Nanobody design against an S24 family peptidase

The target, an S24 family peptidase from Allobaculum mucilyticum: MKLNEMKYEMLEVVDDGNLSQLDVFVLKIEDWQFEPFFKKGDFLLFTRQNDIEIGQLGVYLKGDRFFIKQKGNGILRSLNVNIPDEPLTADWECIGKFYGKAQLPQ

The starting nanobody: QVQLVESGGGLVQAGGSLRLSCAASGSIEKFQYTGWYRQAPGKQRDFLAVISKDKSTYYADSVKGRFTISRDNAKNTAYLQMNSLKVEDTAVYYCAALAGEGAAEMYWGQGTQVTVSS

Co-folded model of the target and the binder:
């Protein structure tokens, strides 16, 4: 099935049996700040929503850039240990909750 | 509540091997990523290896060729095979997992000590 990337392109992904019933989008990992857990070139799926629970992993906008953060109590935490925690301020907008790694057709 | 429990740590001579296990109390098939990290005294926690649900793997340069990550969905267990161990591999080893779908949560094990003697 084809999914909307955060950029201007559609991406074909394998449906895991649930994706067509969900409001999902794809984020391509292009930056080292998501290492080591997410490798450059990974395609990640998110369900579209504007908030997540404490402990959950989501994608946030700050300015015109996307960041993957774990929500804490008043903070946002990166999975990259070299990136410090950030205060969760109005500058940060949650746009999705982590769903999984996209599986691309061969 | 998902719990991760590491086992297989211990004392080993340099050049030796150990196999670490990470048993999950929930279904490991819901983990989108499973990884291994370590922390030596006085240092930050370092990445070692990660395996994704689609079986793609990648390794830190310091352990490539010596360590192998794997997972067994039927046994709800992830493994780290460690060969050609060096004194500098001495650390507490942690497994970690990122659940997906509805959970979207990261879990860490309690750690297991690995000590490599010269």
């Amino acid at each position: 099935m084809k999914l909307n990337e955060m950029k201007y392109e559609m991406l074909e992904v394998v449906d895991d049996g649930n994706l067509s019933q969900l409001d999902v989008f794809v984020l391509k990992i292009e930056d080292w700040q998501f290492e080591p857990f997410f490798k450059k070139g990974d395609f990640l799926l998110f369900t579209r929503q504007n908030d997540i629970e404490i402990g959950q992993l989501g994608v946030y906008l700050k300015g015109d850039r996307f960041f993957i953060k774990q929500k804490g109590n008043g903070i946002l935490r990166s999975l990259n240990v070299n990136i410090p925690d950030e205060p969760l301020t109005a500058d940060w907008e949650c746009i999705g909750k982590f769903y999984g790694k996209a599986q691309l057709p061969q | 509540q998902v719990q991760l429990v590491e086992s297989g740590g211990g004392l080993v001579q340099a050049g030796g091997s150990l196999r670490l296990s990470c048993a999950a109390s929930g279904s490991i098939e819901k983990f989108q990523y499973t990884g291994w990290y370590r922390q030596a005294p006085g240092k930050q926690r370092d990445f070692l290896a990660v395996i994704s649900k689609d079986k793609s793997t990648y390794y830190a340069d310091s352990v490539k060729g010596r360590f192998t990550i794997s997972r067994d969905n039927a046994k709800n267990t992830a493994y780290l095979q460690m060969n050609s161990l060096k004194v500098e591999d001495t650390a507490v080893y942690y497994c970690a997992a990122l659940a997906g779908e509805g959970a979207a949560e990261m879990y860490w094990g309690q750690g297991t000590q690995v000590t490599v003697s010269s």

The site centred on a hydrophobic patch of target F37, F38, L57 and F98, bordered by P36, Q56, Y99 and K101. The binder's CDR3 lay along the target's strands, with CDR1, CDR2 and the framework adding contacts. All structures and effects on binding described here came from computation rather than experiment. Residues are numbered sequentially along each chain, not by an antibody scheme, and all changes were to the binder.

The first trial was Q32L+A99L. Q32 in CDR1 had rested against target F98 and G100 and hydrogen-bonded to the K101 backbone, while A99 in CDR3 grazed target F98. Predicted binding favored the starting design by a wide margin. The variant could not be placed reliably, and either the lost polar group or the added bulk may have been responsible.

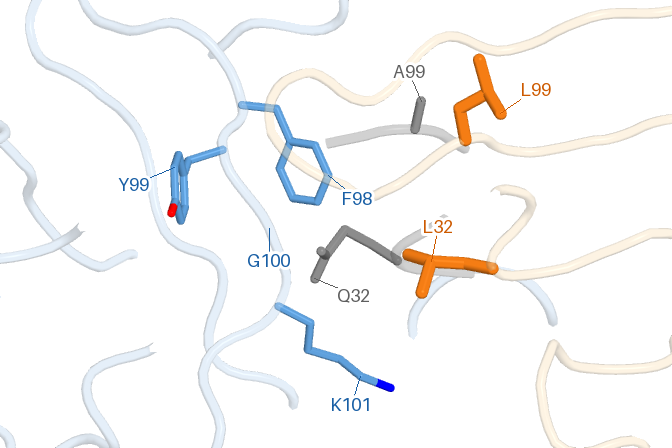
Q32L+A99L near target F98, Y99, G100 and K101, with old side chains gray, new ones orange and target residues blue. Each close-up shows one of several predicted models, with close polar atoms joined by dashes; the text follows the consensus of the predictions, so the two can differ.

Trial 2 made A99G+A104V in CDR3. Binder A104 had nestled among target Q56, K97 and F98, pairing backbones with L57. Binding dropped sharply, per the model, and no dependable pose emerged. Branched valine may not have fitted where the backbones met, although the glycine could also have loosened the loop.

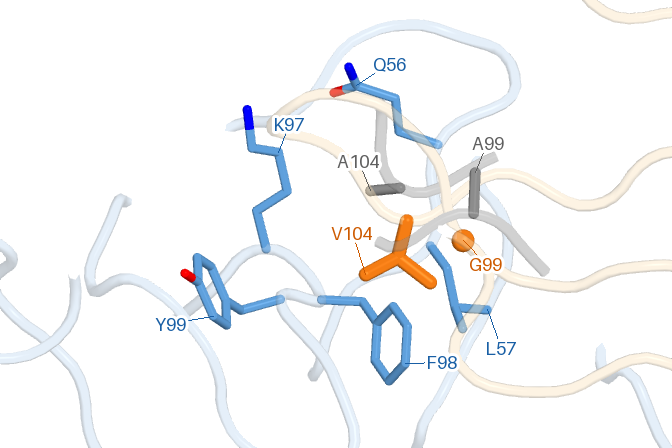
A99G+A104V, laid onto the earlier pose, beside target Q56, L57, K97 and F98.

Trial 3 was Y33D+Y58R. Binder Y33 had touched target F37, F38, L44 and K101 and hydrogen-bonded to D42, and binder Y58 lay against target P36. The pair was predicted to reduce affinity. With the pose uncertain, neither lost ring could be singled out.

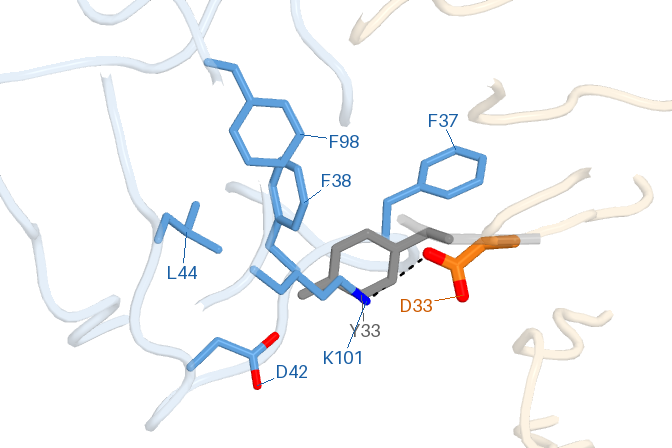
Y33D beside target F37, F38, D42 and K101.

Trial 4, Y33D+Y58K, replaced the same tyrosines, now with lysine in CDR2. The model suggested far lower affinity than the starting design's, again without a reliable pose. Both variants put a positive charge at binder position 58, so its effect could not be separated from the aspartate's.

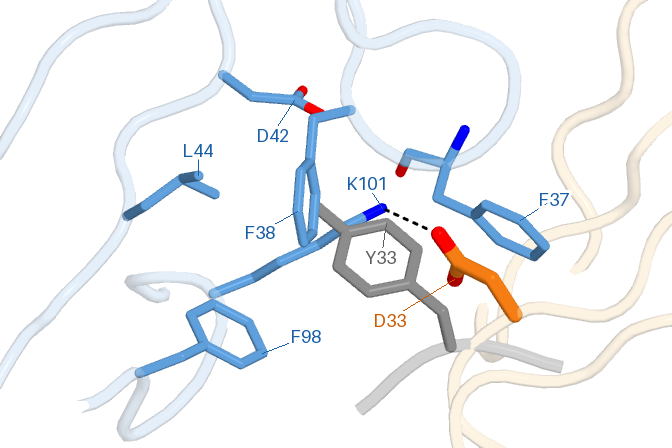
Y33D among target F37, F38, L44 and F98.

Trial 5 made E105Y+M106L in CDR3, where E105 had touched target Q56 and M106 had touched target F37 and L79. The pair was expected to strengthen the complex and was carried forward. Binder Y105 covered target G55 and Q56, while binder L106 met target F37 and Q70 and paired backbones with G55. Broader packing and the added backbone bond probably outweighed losses elsewhere, including binder Y33's bond to target D42.

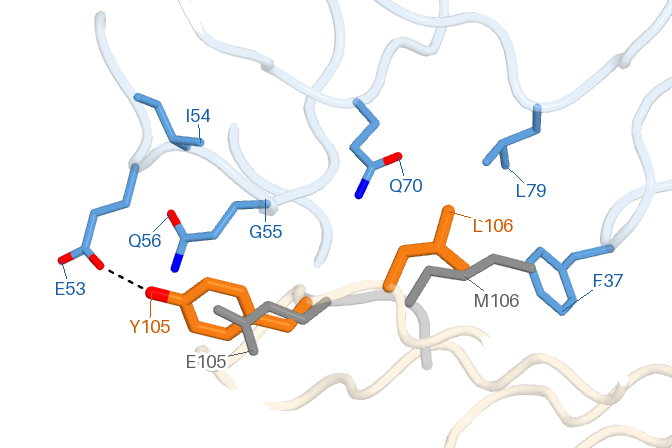
E105Y+M106L beside target F37, G55, Q56 and Q70.

Trial 6 introduced D54F+L106Y, replacing that leucine and a CDR2 aspartate that by then only brushed target K101. The result was a steep decline in predicted binding, with no trustworthy pose. Tyrosine may have been too large for the space between target F37 and Q70, or the acid near target K101 may have mattered.

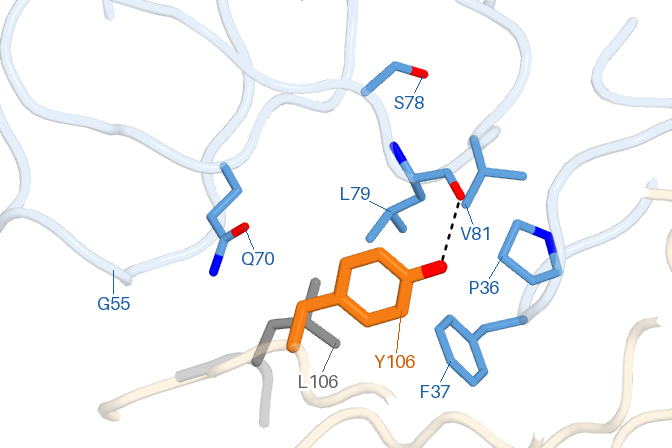
L106Y near target F37, G55, Q70 and L79.

Trial 7 was K30S+S52Y. Binder K30 had no lasting target contact, and binder S52 just reached target K101. In modelled binding, the best design so far kept a large advantage. The new tyrosine hydrogen-bonded to the target P36 backbone, but binder Y37 lost its hold on that proline and binder Y33 left target K101. This may have been a poor exchange, though S30, also out of contact, could have altered CDR1.

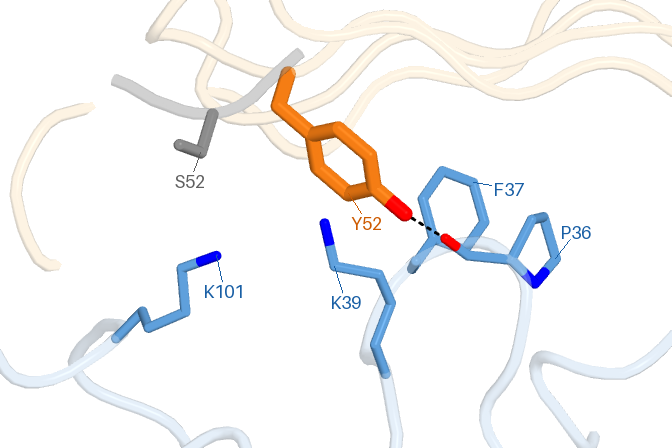
S52Y near target P36, F37, K39 and K101.

Trial 8 combined S52Y+L98I. L98 in CDR3 had sat on target F37, F38, L57 and F98. Binding rose, per the model, and both changes were kept. Isoleucine held the same patch, and binder Y52 now bonded to the target F37 backbone and leaned on target K101. Since S52Y had also appeared in a losing pair, its partner seemed to matter: isoleucine may have seated the loops differently, or keeping binder K30 may have helped.

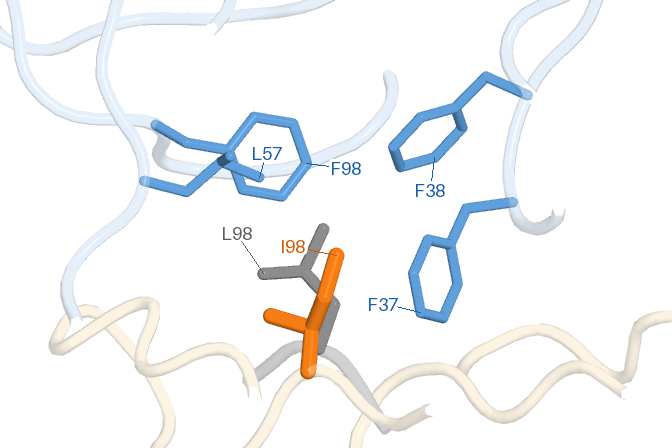
L98I against target F37, F38, L57 and F98.

Trial 9 made Y33D+A104G. Binder Y33 had contacted target F37, F38, F98 and K101, while binder A104 touched target F98 and paired backbones with L57. The pair was predicted to enhance affinity and was carried forward. The aspartate stayed against target F37 and formed a salt bridge with K101, and the glycine preserved the backbone bond. Charge pairing and a closer backbone fit were plausible reasons. Unlike the earlier Y33D variants, this one retained binder Y58 and inherited other changes, so context probably counted.

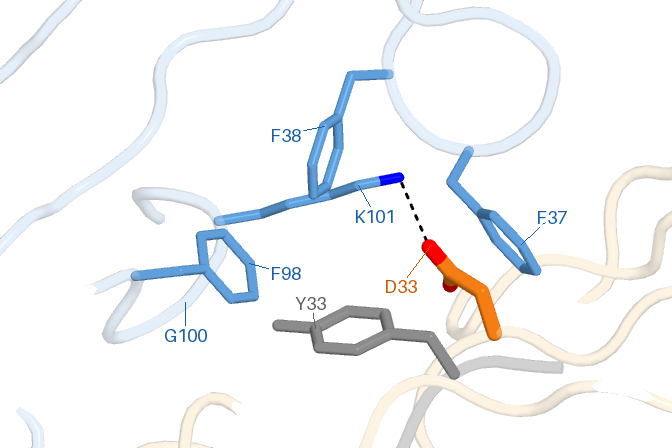
Y33D beside target F37, F38, F98 and K101.

Trial 10 was K30S+G102R. Binder K30 lay off the interface, whereas the backbone of binder G102 had hydrogen-bonded to target K97 and Y99. The model put affinity below that of the best design so far. Arginine lay against target Y99 but made neither bond, suggesting that glycine's flexibility had allowed them. K30S may have shared the blame.

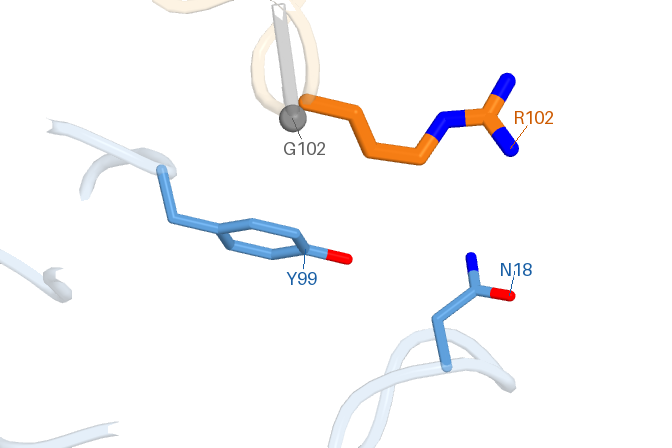
G102R near target N18 and Y99.

Trial 11, A103S+G104R, changed two CDR3 residues whose backbones had bonded to target Q56 and L57, respectively. It was expected to weaken the complex greatly. Serine bonded to target Q56 and arginine reached target F98 and Y99, but the backbone bonds to target L57 and K97 disappeared. The long side chain probably pushed the loop off the strand.

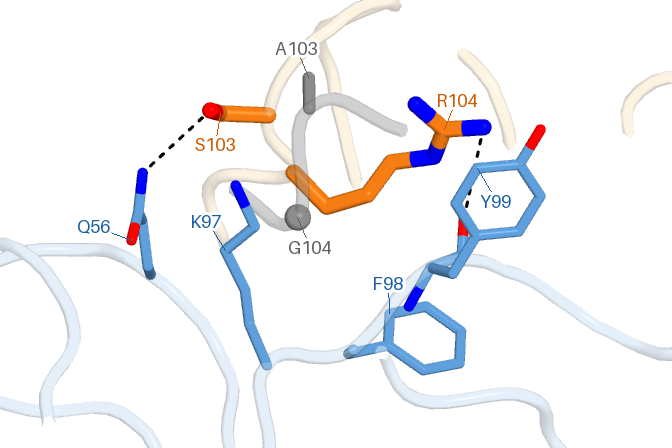
A103S+G104R beside target Q56, K97, F98 and Y99.

Trial 12 introduced E101V+A103Q. Binder E101 had sat near the like charge of target D16, and binder A103 held target Q56 through its backbone. Predicted binding improved, and both changes stayed. Valine settled on target Y99, glutamine kept the backbone bond, and binder Q32, Q44 and Y105 gained hydrogen bonds to target Y99, V81 and E53, respectively. Trading repulsion for nonpolar contact was a likely reason, though neither change was tested alone.

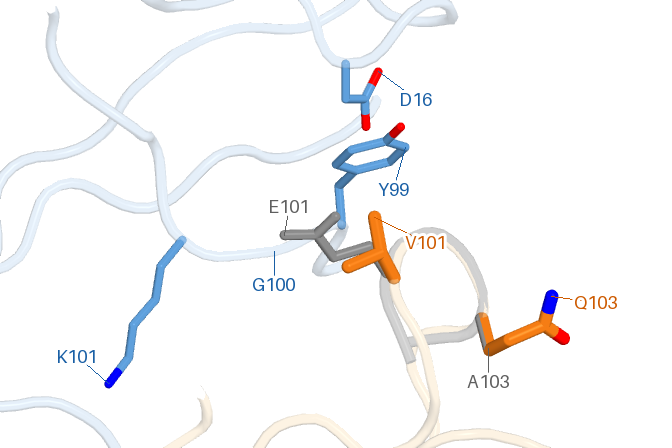
E101V+A103Q near target D16, Y99 and G100.

Trial 13 was D33F+I98L, replacing the salt-bridge partner of target K101 and the isoleucine on the hydrophobic patch. The computed comparison strongly favored the best design so far. Phenylalanine touched target F37 and F38 but could not pair with the lysine, and leucine reached only target L57 and F98. The added ring apparently could not make up for these losses.

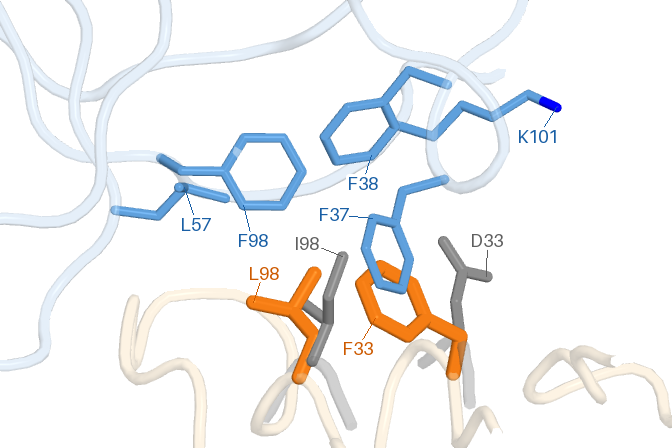
D33F+I98L among target F37, F38, L57, F98 and K101.

Trial 14 made I98A+G104F, at the binder residues that covered the patch and paired with the target L57 backbone. Modelled binding fell steeply, and the pose became uncertain. Alanine probably left the patch underfilled, while phenylalanine may have crowded the strand, as suspected for valine and arginine there.

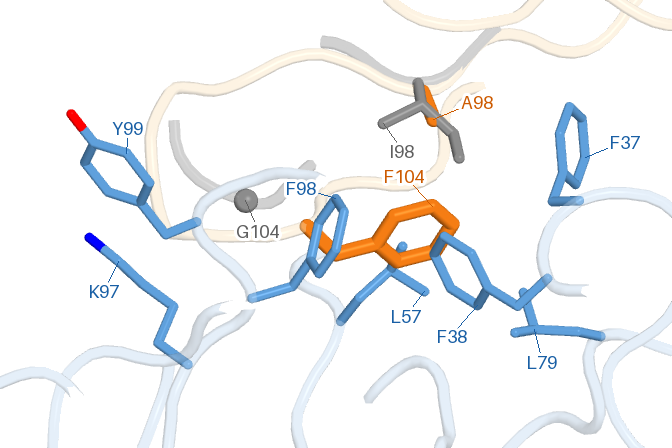
I98A+G104F, laid onto the earlier pose, near target F37, F38, L57 and F98.

Trial 15 was Y52S+Y105T. Binder Y52 had bonded to the target P36 backbone and touched F37 and K39, while binder Y105 bonded to target E53 and covered G55 and Q56. The prediction classed the pair as strongly affinity-reducing. Serine made no lasting contact and threonine kept only target G55, so both were probably too short.

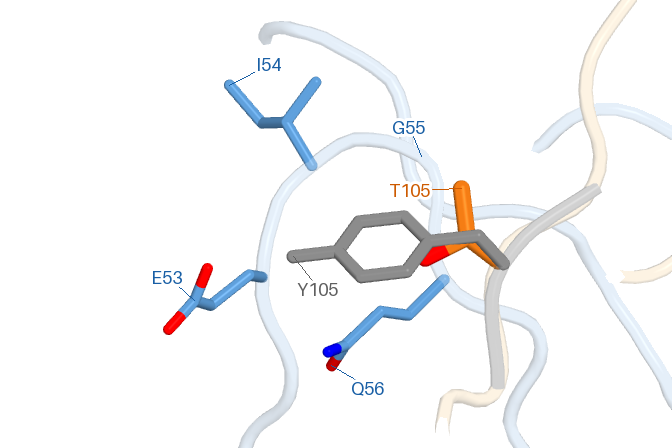
Y105T beside target E53, G55 and Q56.

Trial 16 made D33E+L106I. Binder D33 had engaged target F37 and K101, and binder L106 had contacted target F37, G55, L57 and Q70. The model suggested much lower affinity than before. Isoleucine kept leucine's contacts, but glutamate lost the salt bridge, and CDR2 lost packing on target P36 and F37. This pointed to the longer acid, without proving it.

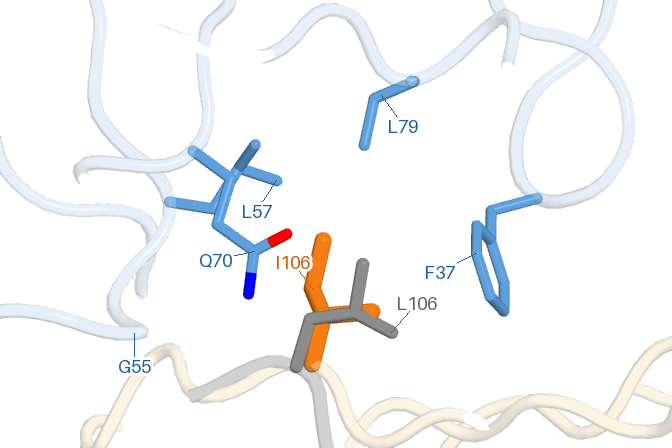
L106I among target F37, G55, L57 and Q70.

The best design overall came from trial 12 and was predicted to bind far better than the start, with a confidently modelled interface. It carried Y33D+S52Y+L98I+E101V+A103Q+A104G+E105Y+M106L.

Its sequence: QVQLVESGGGLVQAGGSLRLSCAASGSIEKFQDTGWYRQAPGKQRDFLAVIYKDKSTYYADSVKGRFTISRDNAKNTAYLQMNSLKVEDTAVYYCAAIAGVGQGYLYWGQGTQVTVSS

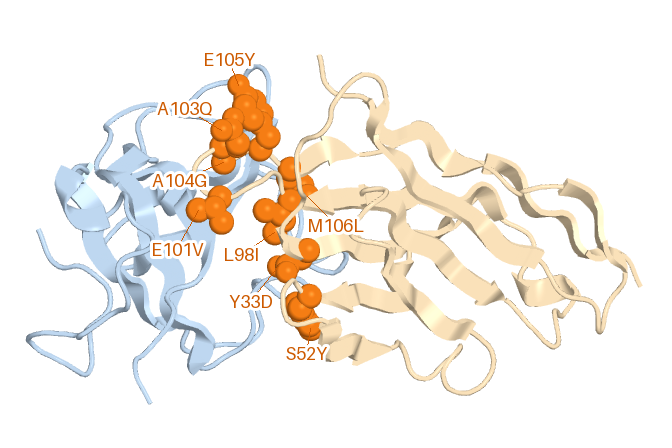
The final complex, with the target pale blue, the binder pale orange and the changed side chains as orange spheres.

The predictions favored a binder that covered the hydrophobic patch while hydrogen-bonding its CDR3 backbone to the target's strands. Aliphatic I98 and L106 supplied the binder's central packing, and its G102 and G104 paired with the backbones of target Y99 and L57. Around that core, the favored side chains were a short acid at binder position 33 facing target K101, a small nonpolar residue at 101 against target Y99, and tyrosines at 52 and 105 reaching target P36 and E53. The predictions argued against bulk at binder positions 102 and 104, shortening 52, 98 or 105, and an acid near target D16. Because changes always came in pairs, each preference remained an inference that could depend on its neighbours.